Engineer: The site's most distinctive residue is a serine, the one that bears the phosphopantetheine arm in acyl carrier proteins. Our target is AcpXL, an acyl carrier protein from Pseudomonadota: MSNSQIDEIMDIVAQKALLDRSRLKPEARLSDLNVSSLDMVEVVFALEDKFGITLPFNANTDGAGLATVGDVIALVEKQLSVQKAQG

The starting binder is a nanobody, numbered sequentially along its chain: QVQLVESGGGSVQAGGSLRLSCVASGDISSIDLMGWFRQAPGKEREGVAALLLDNGRTYYADSVKGRFTVSLDNAKNTVYLQMNSLKPEDTALYYCAAFSVNLDSSDTFNFYYYWGQGTQVTVSA

Modelled complex:
Amino acid sequence: MSNSQIDEIMDIVAQKALLDRSRLKPEARLSDLNVSSLDMVEVVFALEDKFGITLPFNANTDGAGLATVGDVIALVEKQLSVQKAQG
Amino acid sequence: QVQLVESGGGSVQAGGSLRLSCVASGDISSIDLMGWFRQAPGKEREGVAALLLDNGRTYYADSVKGRFTVSLDNAKNTVYLQMNSLKPEDTALYYCAAFSVNLDSSDTFNFYYYWGQGTQVTVSA
Repeated sequence: MSNSQIDEIMDIVAQKALLDRSRLKPEARLSDLNVSSLDMVEVVFALEDKFGITLPFNANTDGAGLATVGDVIALVEKQLSVQKAQG
Repeated sequence: QVQLVESGGGSVQAGGSLRLSCVASGDISSIDLMGWFRQAPGKEREGVAALLLDNGRTYYADSVKGRFTVSLDNAKNTVYLQMNSLKPEDTALYYCAAFSVNLDSSDTFNFYYYWGQGTQVTVSA
């Protein structure tokens, strides 16, 4: 994943959660940044639109929870890898 | 546990209209998004339309924009898909889906996904 893609992810998180971009570092916890569940739904949807990834349907098995900004980046990286293989 | 039951499918001529319904029941207070997917024979399932329950924002696949409308009746816990100007390529099994996000005691956002069994839509030329 390129640094420009990481910047795009962080821009979307900041925009949807109404955060100063400067607060977004990989270790920052989303709850400490006051990100709500509604914010997270909007973040995921915006990332889906931006990167052409699908919402994780039927993902009851992998329990990929998101606690930090870094976890959001990792989720996008994983989905891009899966969709590139289908390509 | 969330249960989704679709209805309203059927056969219609091209240019016609159908309205699909999806009733949600069970532990529905946590649902954040409801939407519609479809799968035509020999094709992969694709997203059609979605609605965020909290703010009413909607999303549509390019192939259905201007023809399909997703809406919500909160009183009935029901999401609708109004399908107008139907085309033969809209023929598919249409699935209702729900998506929820919760923040657990470890301050971790968890995602839960639910699917209905589908309702058939057939559009003849």

Analyst: That serine, target S37, begins a helix bearing M40, V41, E42, V44, F45 and E48. The nanobody's CDR2 faces this helix, while CDR3 also reaches the neighboring loops. All structures and binding effects here are predictions from modeling, not measurements. Each mutant is compared with the parent sequence, the best design so far.

Engineer: Binder D107, in CDR3, touches target S31 and makes a backbone hydrogen bond to R29. Does D107G improve recognition?

Analyst: Yes, predicted recognition improves, and D107G is kept. Glycine only grazes the target, and binder T108 loses target A67. The contacts don't explain the gain; perhaps glycine eases the loop's turn.

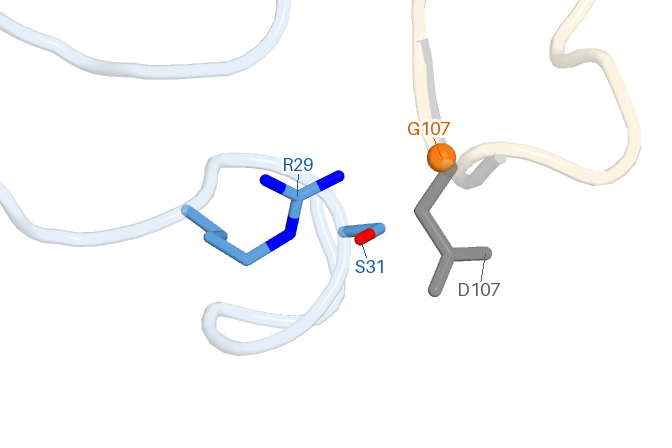
D107G near target R29 and S31, with the old side chain gray, the new one orange and target residues blue. Only one of the repeated predictions is pictured each time, with dashes for its possible hydrogen bonds; the text follows the consensus of the predictions, so the two can differ.

Engineer: Next door, binder T108 rests on target G65. Does T108D weaken the interaction?

Analyst: Yes, it weakens the modeled interaction. Aspartate trades that contact for a salt bridge with target R29, which may not repay the cost of pulling a charge out of water.

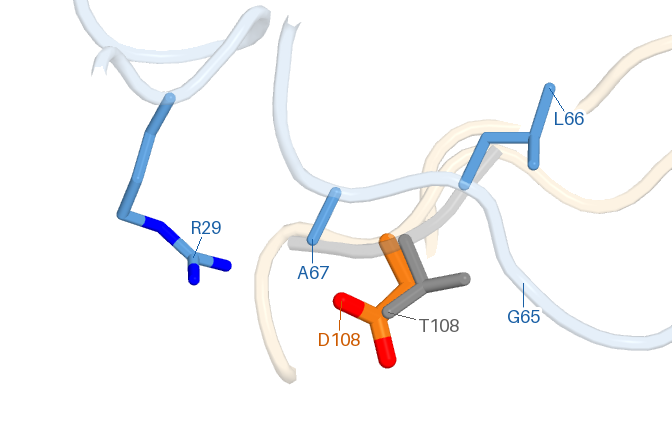
T108D with target R29, G65, L66 and A67.

Engineer: Binder L33 in CDR1 touches target V41, and Y112 in CDR3 touches A59. Should we expect improvement from L33A+Y112K?

Analyst: Yes, improvement is expected, and both join the parent sequence. K112 still touches A59. Binder A33, A50 and L52 now meet target F45, and binder F99 reaches V44. A smaller residue at 33 may let the helix settle closer, but neither substitution can be credited separately.

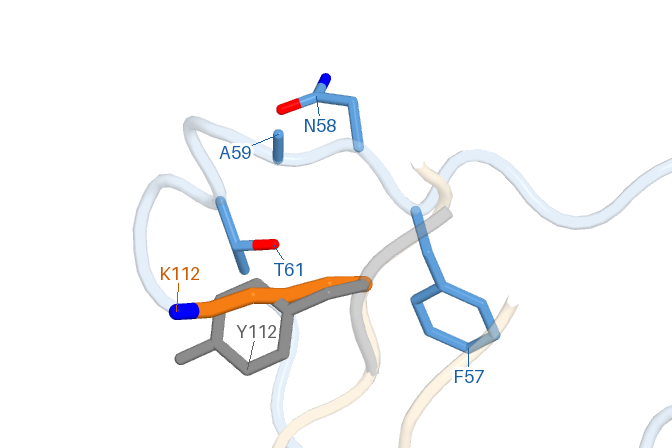
Y112K with target F57, N58, A59 and T61.

Engineer: Binder F109 in CDR3 nestles among target L30, V35, S36, S37 and M40, hydrogen-bonding backbone to backbone with L66. Would F109Y raise or lower binding?

Analyst: Neither; predicted binding is about unchanged, so phenylalanine stays. Tyrosine keeps L30, V35, M40 and the L66 bond, exchanges S36 and S37 for S31, and hydrogen-bonds to the V35 backbone. The pocket seems to accept either ring.

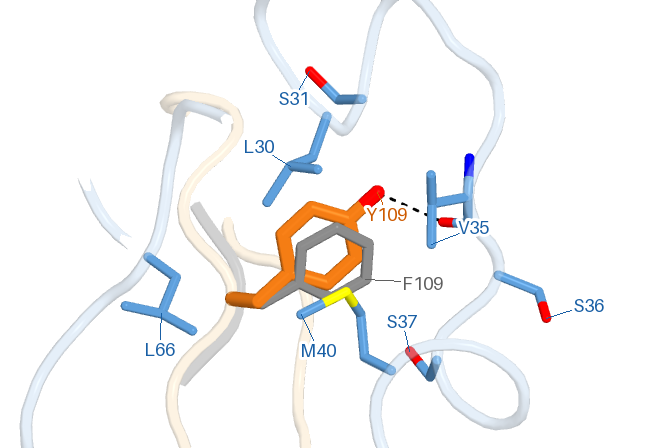
F109Y with target L30, V35, M40 and L66.

Engineer: Binder D54 in CDR2 touches target L38, and F109 occupies that pocket. How does D54M+F109L stack up against the parent sequence?

Analyst: Behind it, in the predictions. M54 hardly reaches L38, and L109 keeps only L30 and the L66 bond. Binder V101 and L103 also lose contacts. An underfilled pocket is plausible, though M54 could share the blame.

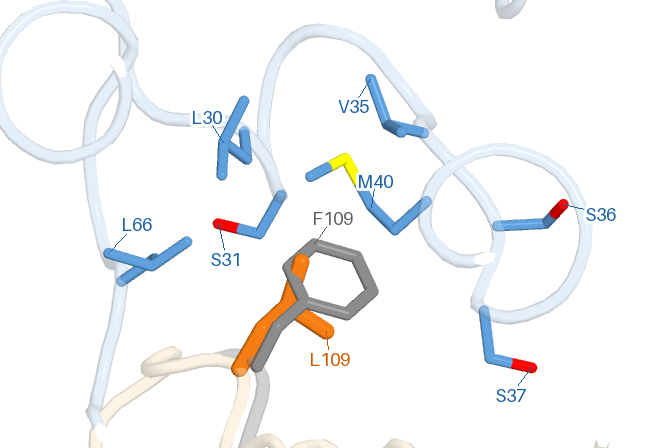
F109L with target L30, V35, M40 and L66.

Engineer: Binder D32 in CDR1 lies against target V41. Does D32N improve recognition?

Analyst: No, modeled recognition is essentially unaffected. Asparagine touches V41 too, suggesting that this contact doesn't depend on charge.

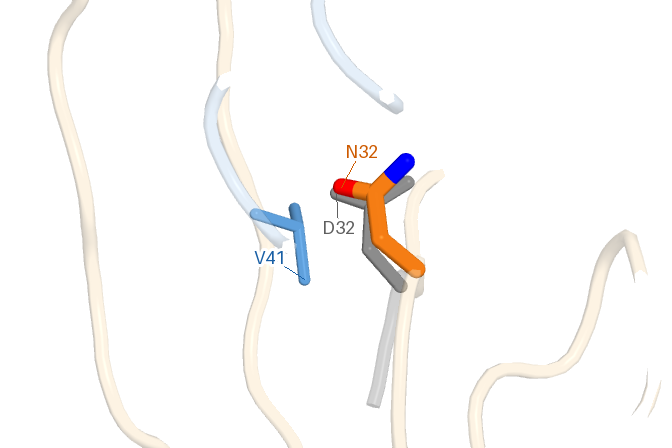
D32N beside target V41.

Engineer: Binder N55 in CDR2 hydrogen-bonds to target E42, and F109 still has its pocket contacts. Does N55R+F109V weaken the interaction?

Analyst: Yes, it is predicted to weaken. R55 touches L38 and forms salt bridges with target D39 and E42, but V109 retains only L30, M40 and the L66 bond. Both mutants lacking a ring at 109 decline, which points to the ring, although each carries another substitution.

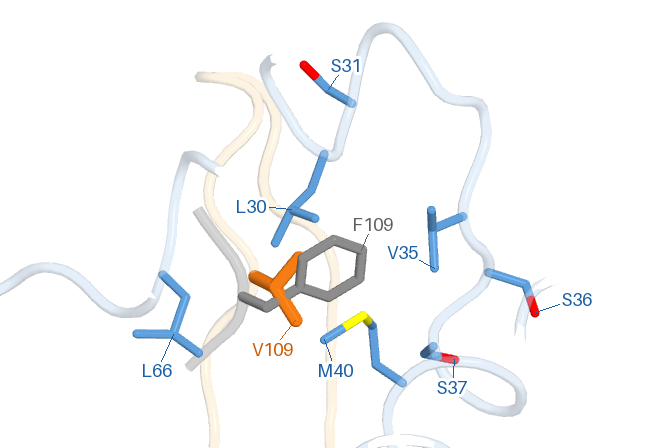
F109V with target L30, V35, M40 and L66.

Engineer: Binder Y113 in CDR3 lies on target F57, hydrogen-bonds to E48 and pairs backbones with A59. Should we expect Y113V to improve the binder?

Analyst: No, expect no meaningful change. Valine loses E48 but stays on F57 and moves its backbone bond there. Binder F99 loses several contacts as well, yet the tyrosine appears dispensable.

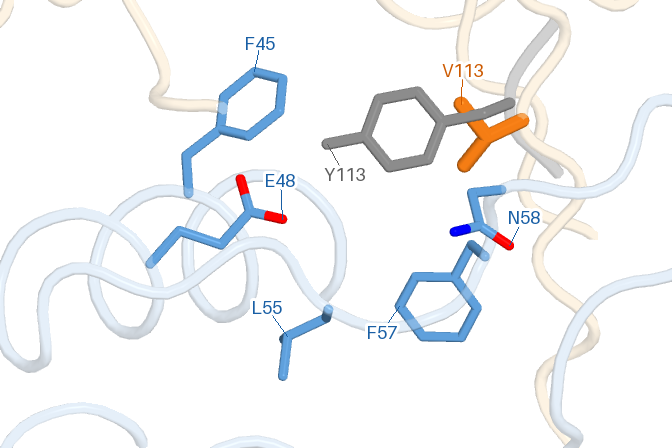
Y113V with target F45, E48 and F57.

Engineer: Starting again from tyrosine, with those same contacts, would Y113R raise or lower binding?

Analyst: Raise it, the models suggest, and Y113R enters the parent sequence. Arginine forms a salt bridge with target E48 while still lying on F57. Its long chain probably suits a spot where an acid borders a hydrophobic surface.

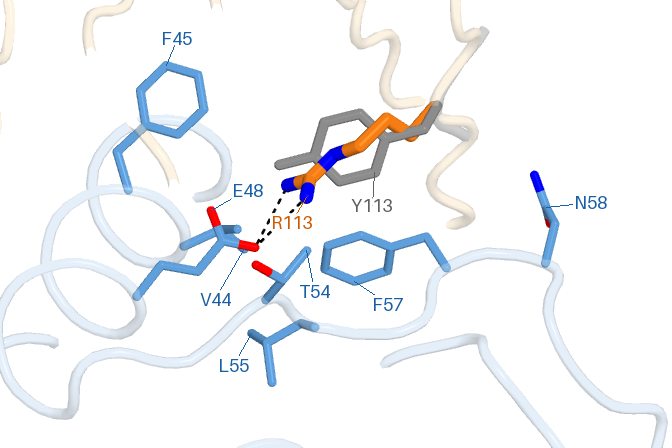
Y113R with target E48, L55 and F57.

Engineer: Binder N110 in CDR3 only brushes target G65. How does N110K compare with the parent sequence?

Analyst: Roughly level in predicted binding. Lysine settles against G65 and a few contacts appear elsewhere, but it gains no salt bridge. This position may be too peripheral to matter much.

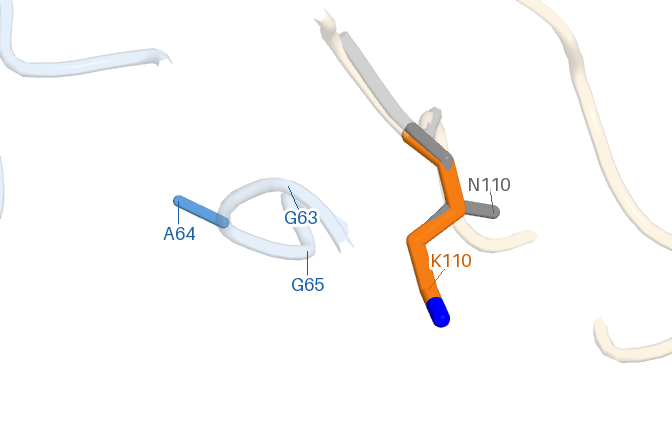
N110K near target G63, A64 and G65.

Engineer: In CDR3, binder F99 touches target V41, V44, F45 and F57, and S106 makes a backbone hydrogen bond to R29. Does F99Y+S106D improve recognition?

Analyst: No, computed recognition is about the same. D106 preserves the backbone bond, while Y99 keeps only F45. Binder R113 gains a hydrogen bond to the backbone of target L55, which might offset some lost packing, but the effects can't be separated.

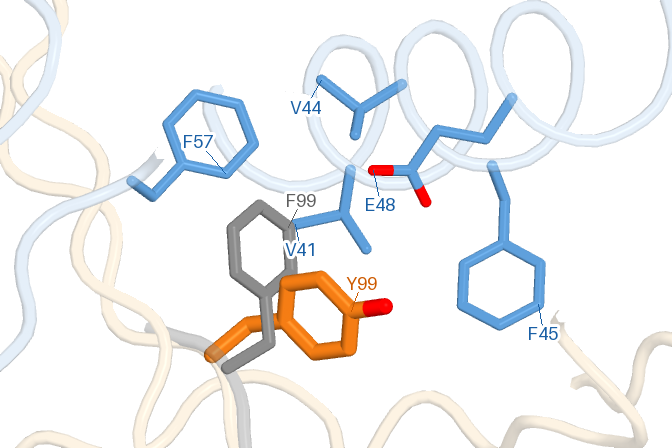
F99Y with target V41, V44, F45 and F57.

Engineer: Binder R113 pairs with target E48 and covers F57. Does R113S weaken the interaction?

Analyst: Yes, the predicted interaction weakens. Serine hydrogen-bonds to the F57 backbone but gives up the salt bridge and the packing. Taken with tyrosine and valine, this suggests that the charge pair is what sets arginine apart.

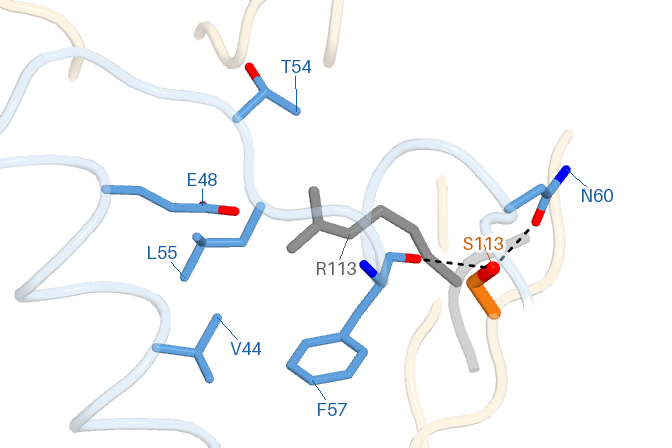
R113S with target E48, L55 and F57.

Engineer: Binder F111 in CDR3 sits among target M40, V44, F57 and L66. If we introduce F111W, should we expect improvement?

Analyst: No, expect a decline. Tryptophan holds V44 and L66 but loses M40 and F57. The larger ring probably cannot seat itself in this hydrophobic hollow.

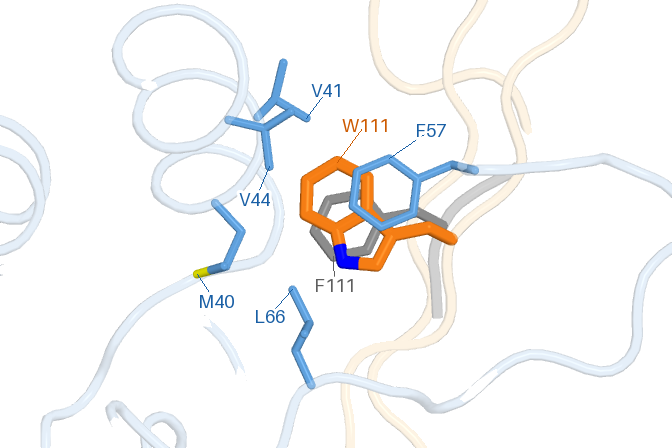
F111W with target M40, V44, F57 and L66.

Engineer: Binder F99 still spans target V41, V44, F45 and F57. Would F99L raise or lower binding?

Analyst: Most likely raise it, by the predictions, so F99L is carried forward. Leucine keeps all but V44, and binder L52 gains target L38. A smaller, more flexible side chain may fit better here, though the contacts alone don't establish why.

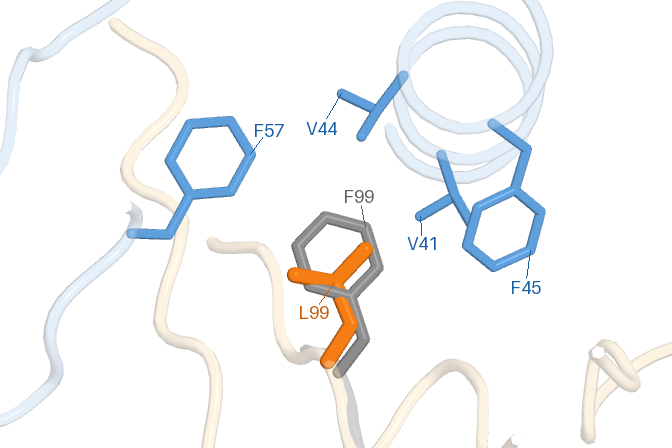
F99L with target V41, V44, F45 and F57.

Engineer: Binder L52 in CDR2 touches target L38, V41, E42 and F45. How does L52V stack up?

Analyst: About level with the parent sequence in the models. Valine retains L38 and F45, while binder N55 and R57 add contacts with target E42, perhaps compensating for its shorter reach.

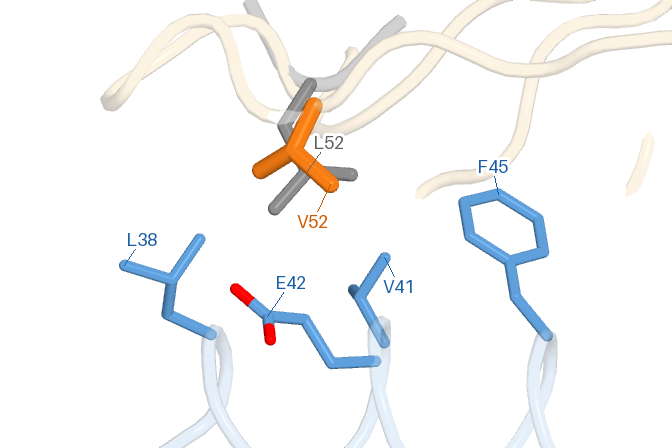
L52V with target L38, V41, E42 and F45.

Engineer: Binder I28 in CDR1 has no lasting target contact, and N110 skims G65. Does I28T+N110K improve recognition?

Analyst: No, predicted recognition hardly changes. T28 also stays clear of the target. K110 touches D62 and G65 without forming a salt bridge, consistent with its neutral showing alone.

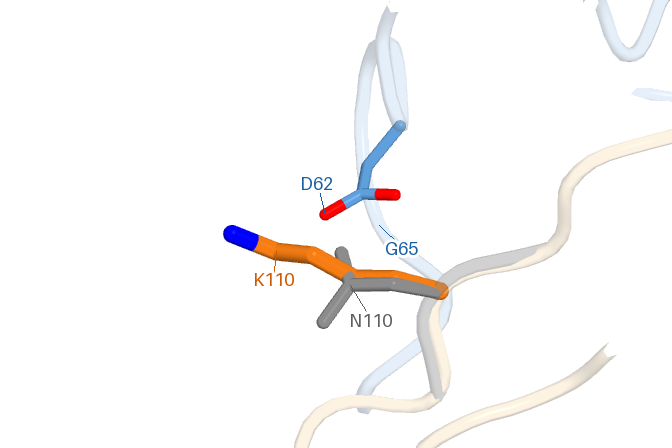
N110K with target D62 and G65.

Engineer: Binder A50 in CDR2 meets target F45. Does A50W weaken the interaction?

Analyst: No, the modeled interaction is essentially unaffected. Tryptophan touches F45 while binder L52 loses it, so the added bulk seems merely to replace a neighbor's contact.

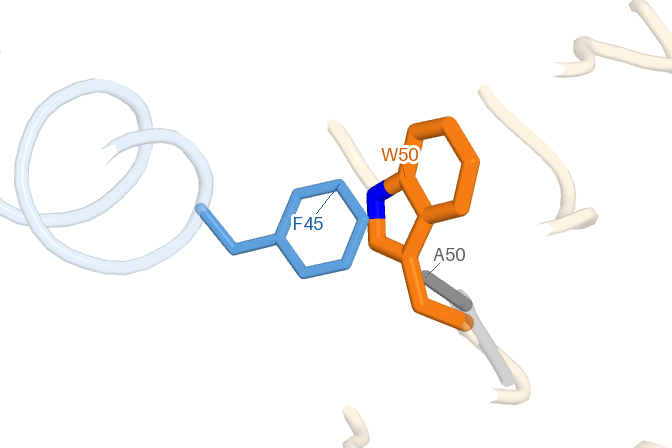
A50W against target F45.

Engineer: Binder G107 grazes target R29, S31, L66 and A67, while F111 now touches M40, V41, V44, F57 and L66. Should we expect G107Y+F111Y to help?

Analyst: No, expect a large decline. Y107 touches S31. Y111 keeps F57 and L66 and gains a backbone bond with target G63, but loses the helix residues M40, V41 and V44. A hydroxyl may be unwelcome in that hollow, and replacing glycine may strain the loop; either or both could be responsible.

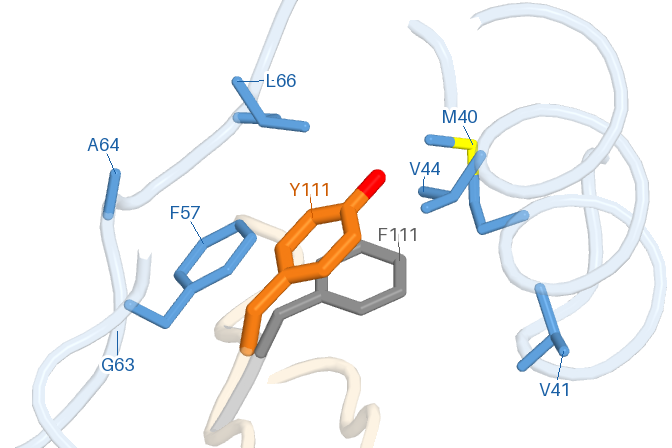
F111Y with target M40, V41, V44, F57, G63 and L66.

Engineer: Binder Y59 in CDR2 rests on target E42 and F45 and hydrogen-bonds to E42. Would Y59R raise or lower binding?

Analyst: Lower it, according to the predictions. Arginine touches F45 and D49 and forms a salt bridge with E48, but leaves E42. Binder L99 loses F45, and F111 loses V41. Since R113 already pairs with E48, another partner probably adds too little to cover those losses.

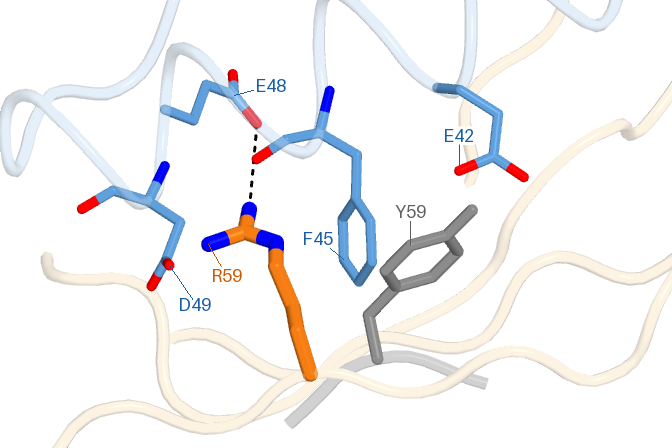
Y59R with target E42, F45, E48 and D49.

Engineer: Which design comes out best overall?

Analyst: The one carrying L33A+F99L+D107G+Y112K+Y113R. It is predicted to bind far better than the start, with a confidently modeled interface: QVQLVESGGGSVQAGGSLRLSCVASGDISSIDAMGWFRQAPGKEREGVAALLLDNGRTYYADSVKGRFTVSLDNAKNTVYLQMNSLKPEDTALYYCAALSVNLDSSGTFNFKRYWGQGTQVTVSA

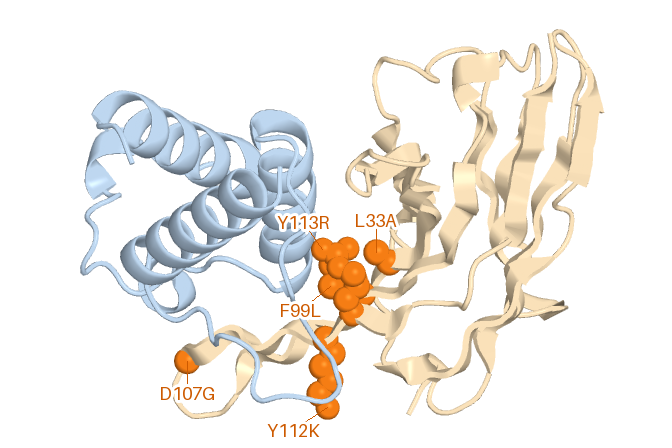
The final complex, with the target pale blue, the binder pale orange and side chains that differ from the start as orange spheres.

Engineer: So what does this target want from a binder?

Analyst: The predictions favor well-fitted hydrophobic side chains in CDR3. Binder 109 appears to want an aromatic ring against target L30 and M40, with its backbone bonded to L66. Position 111 suits phenylalanine among M40, V41, V44, F57 and L66, and 99 suits leucine against V41, F45 and F57. Around that core, they favor glycine at 107, threonine at 108, arginine at 113 for target E48, and tyrosine at 59 for E42 and F45, with binder R57 also pairing with E42. A33 and K112 are supported only as a pair, while 32, 50, 52 and 110 tolerate the substitutions tried.

The models argue against tryptophan at 111 and serine at 113 and, less certainly, against tyrosines at 107 and 111 or a smaller aliphatic residue at 109. They also discourage salt bridges that come at the expense of existing packing.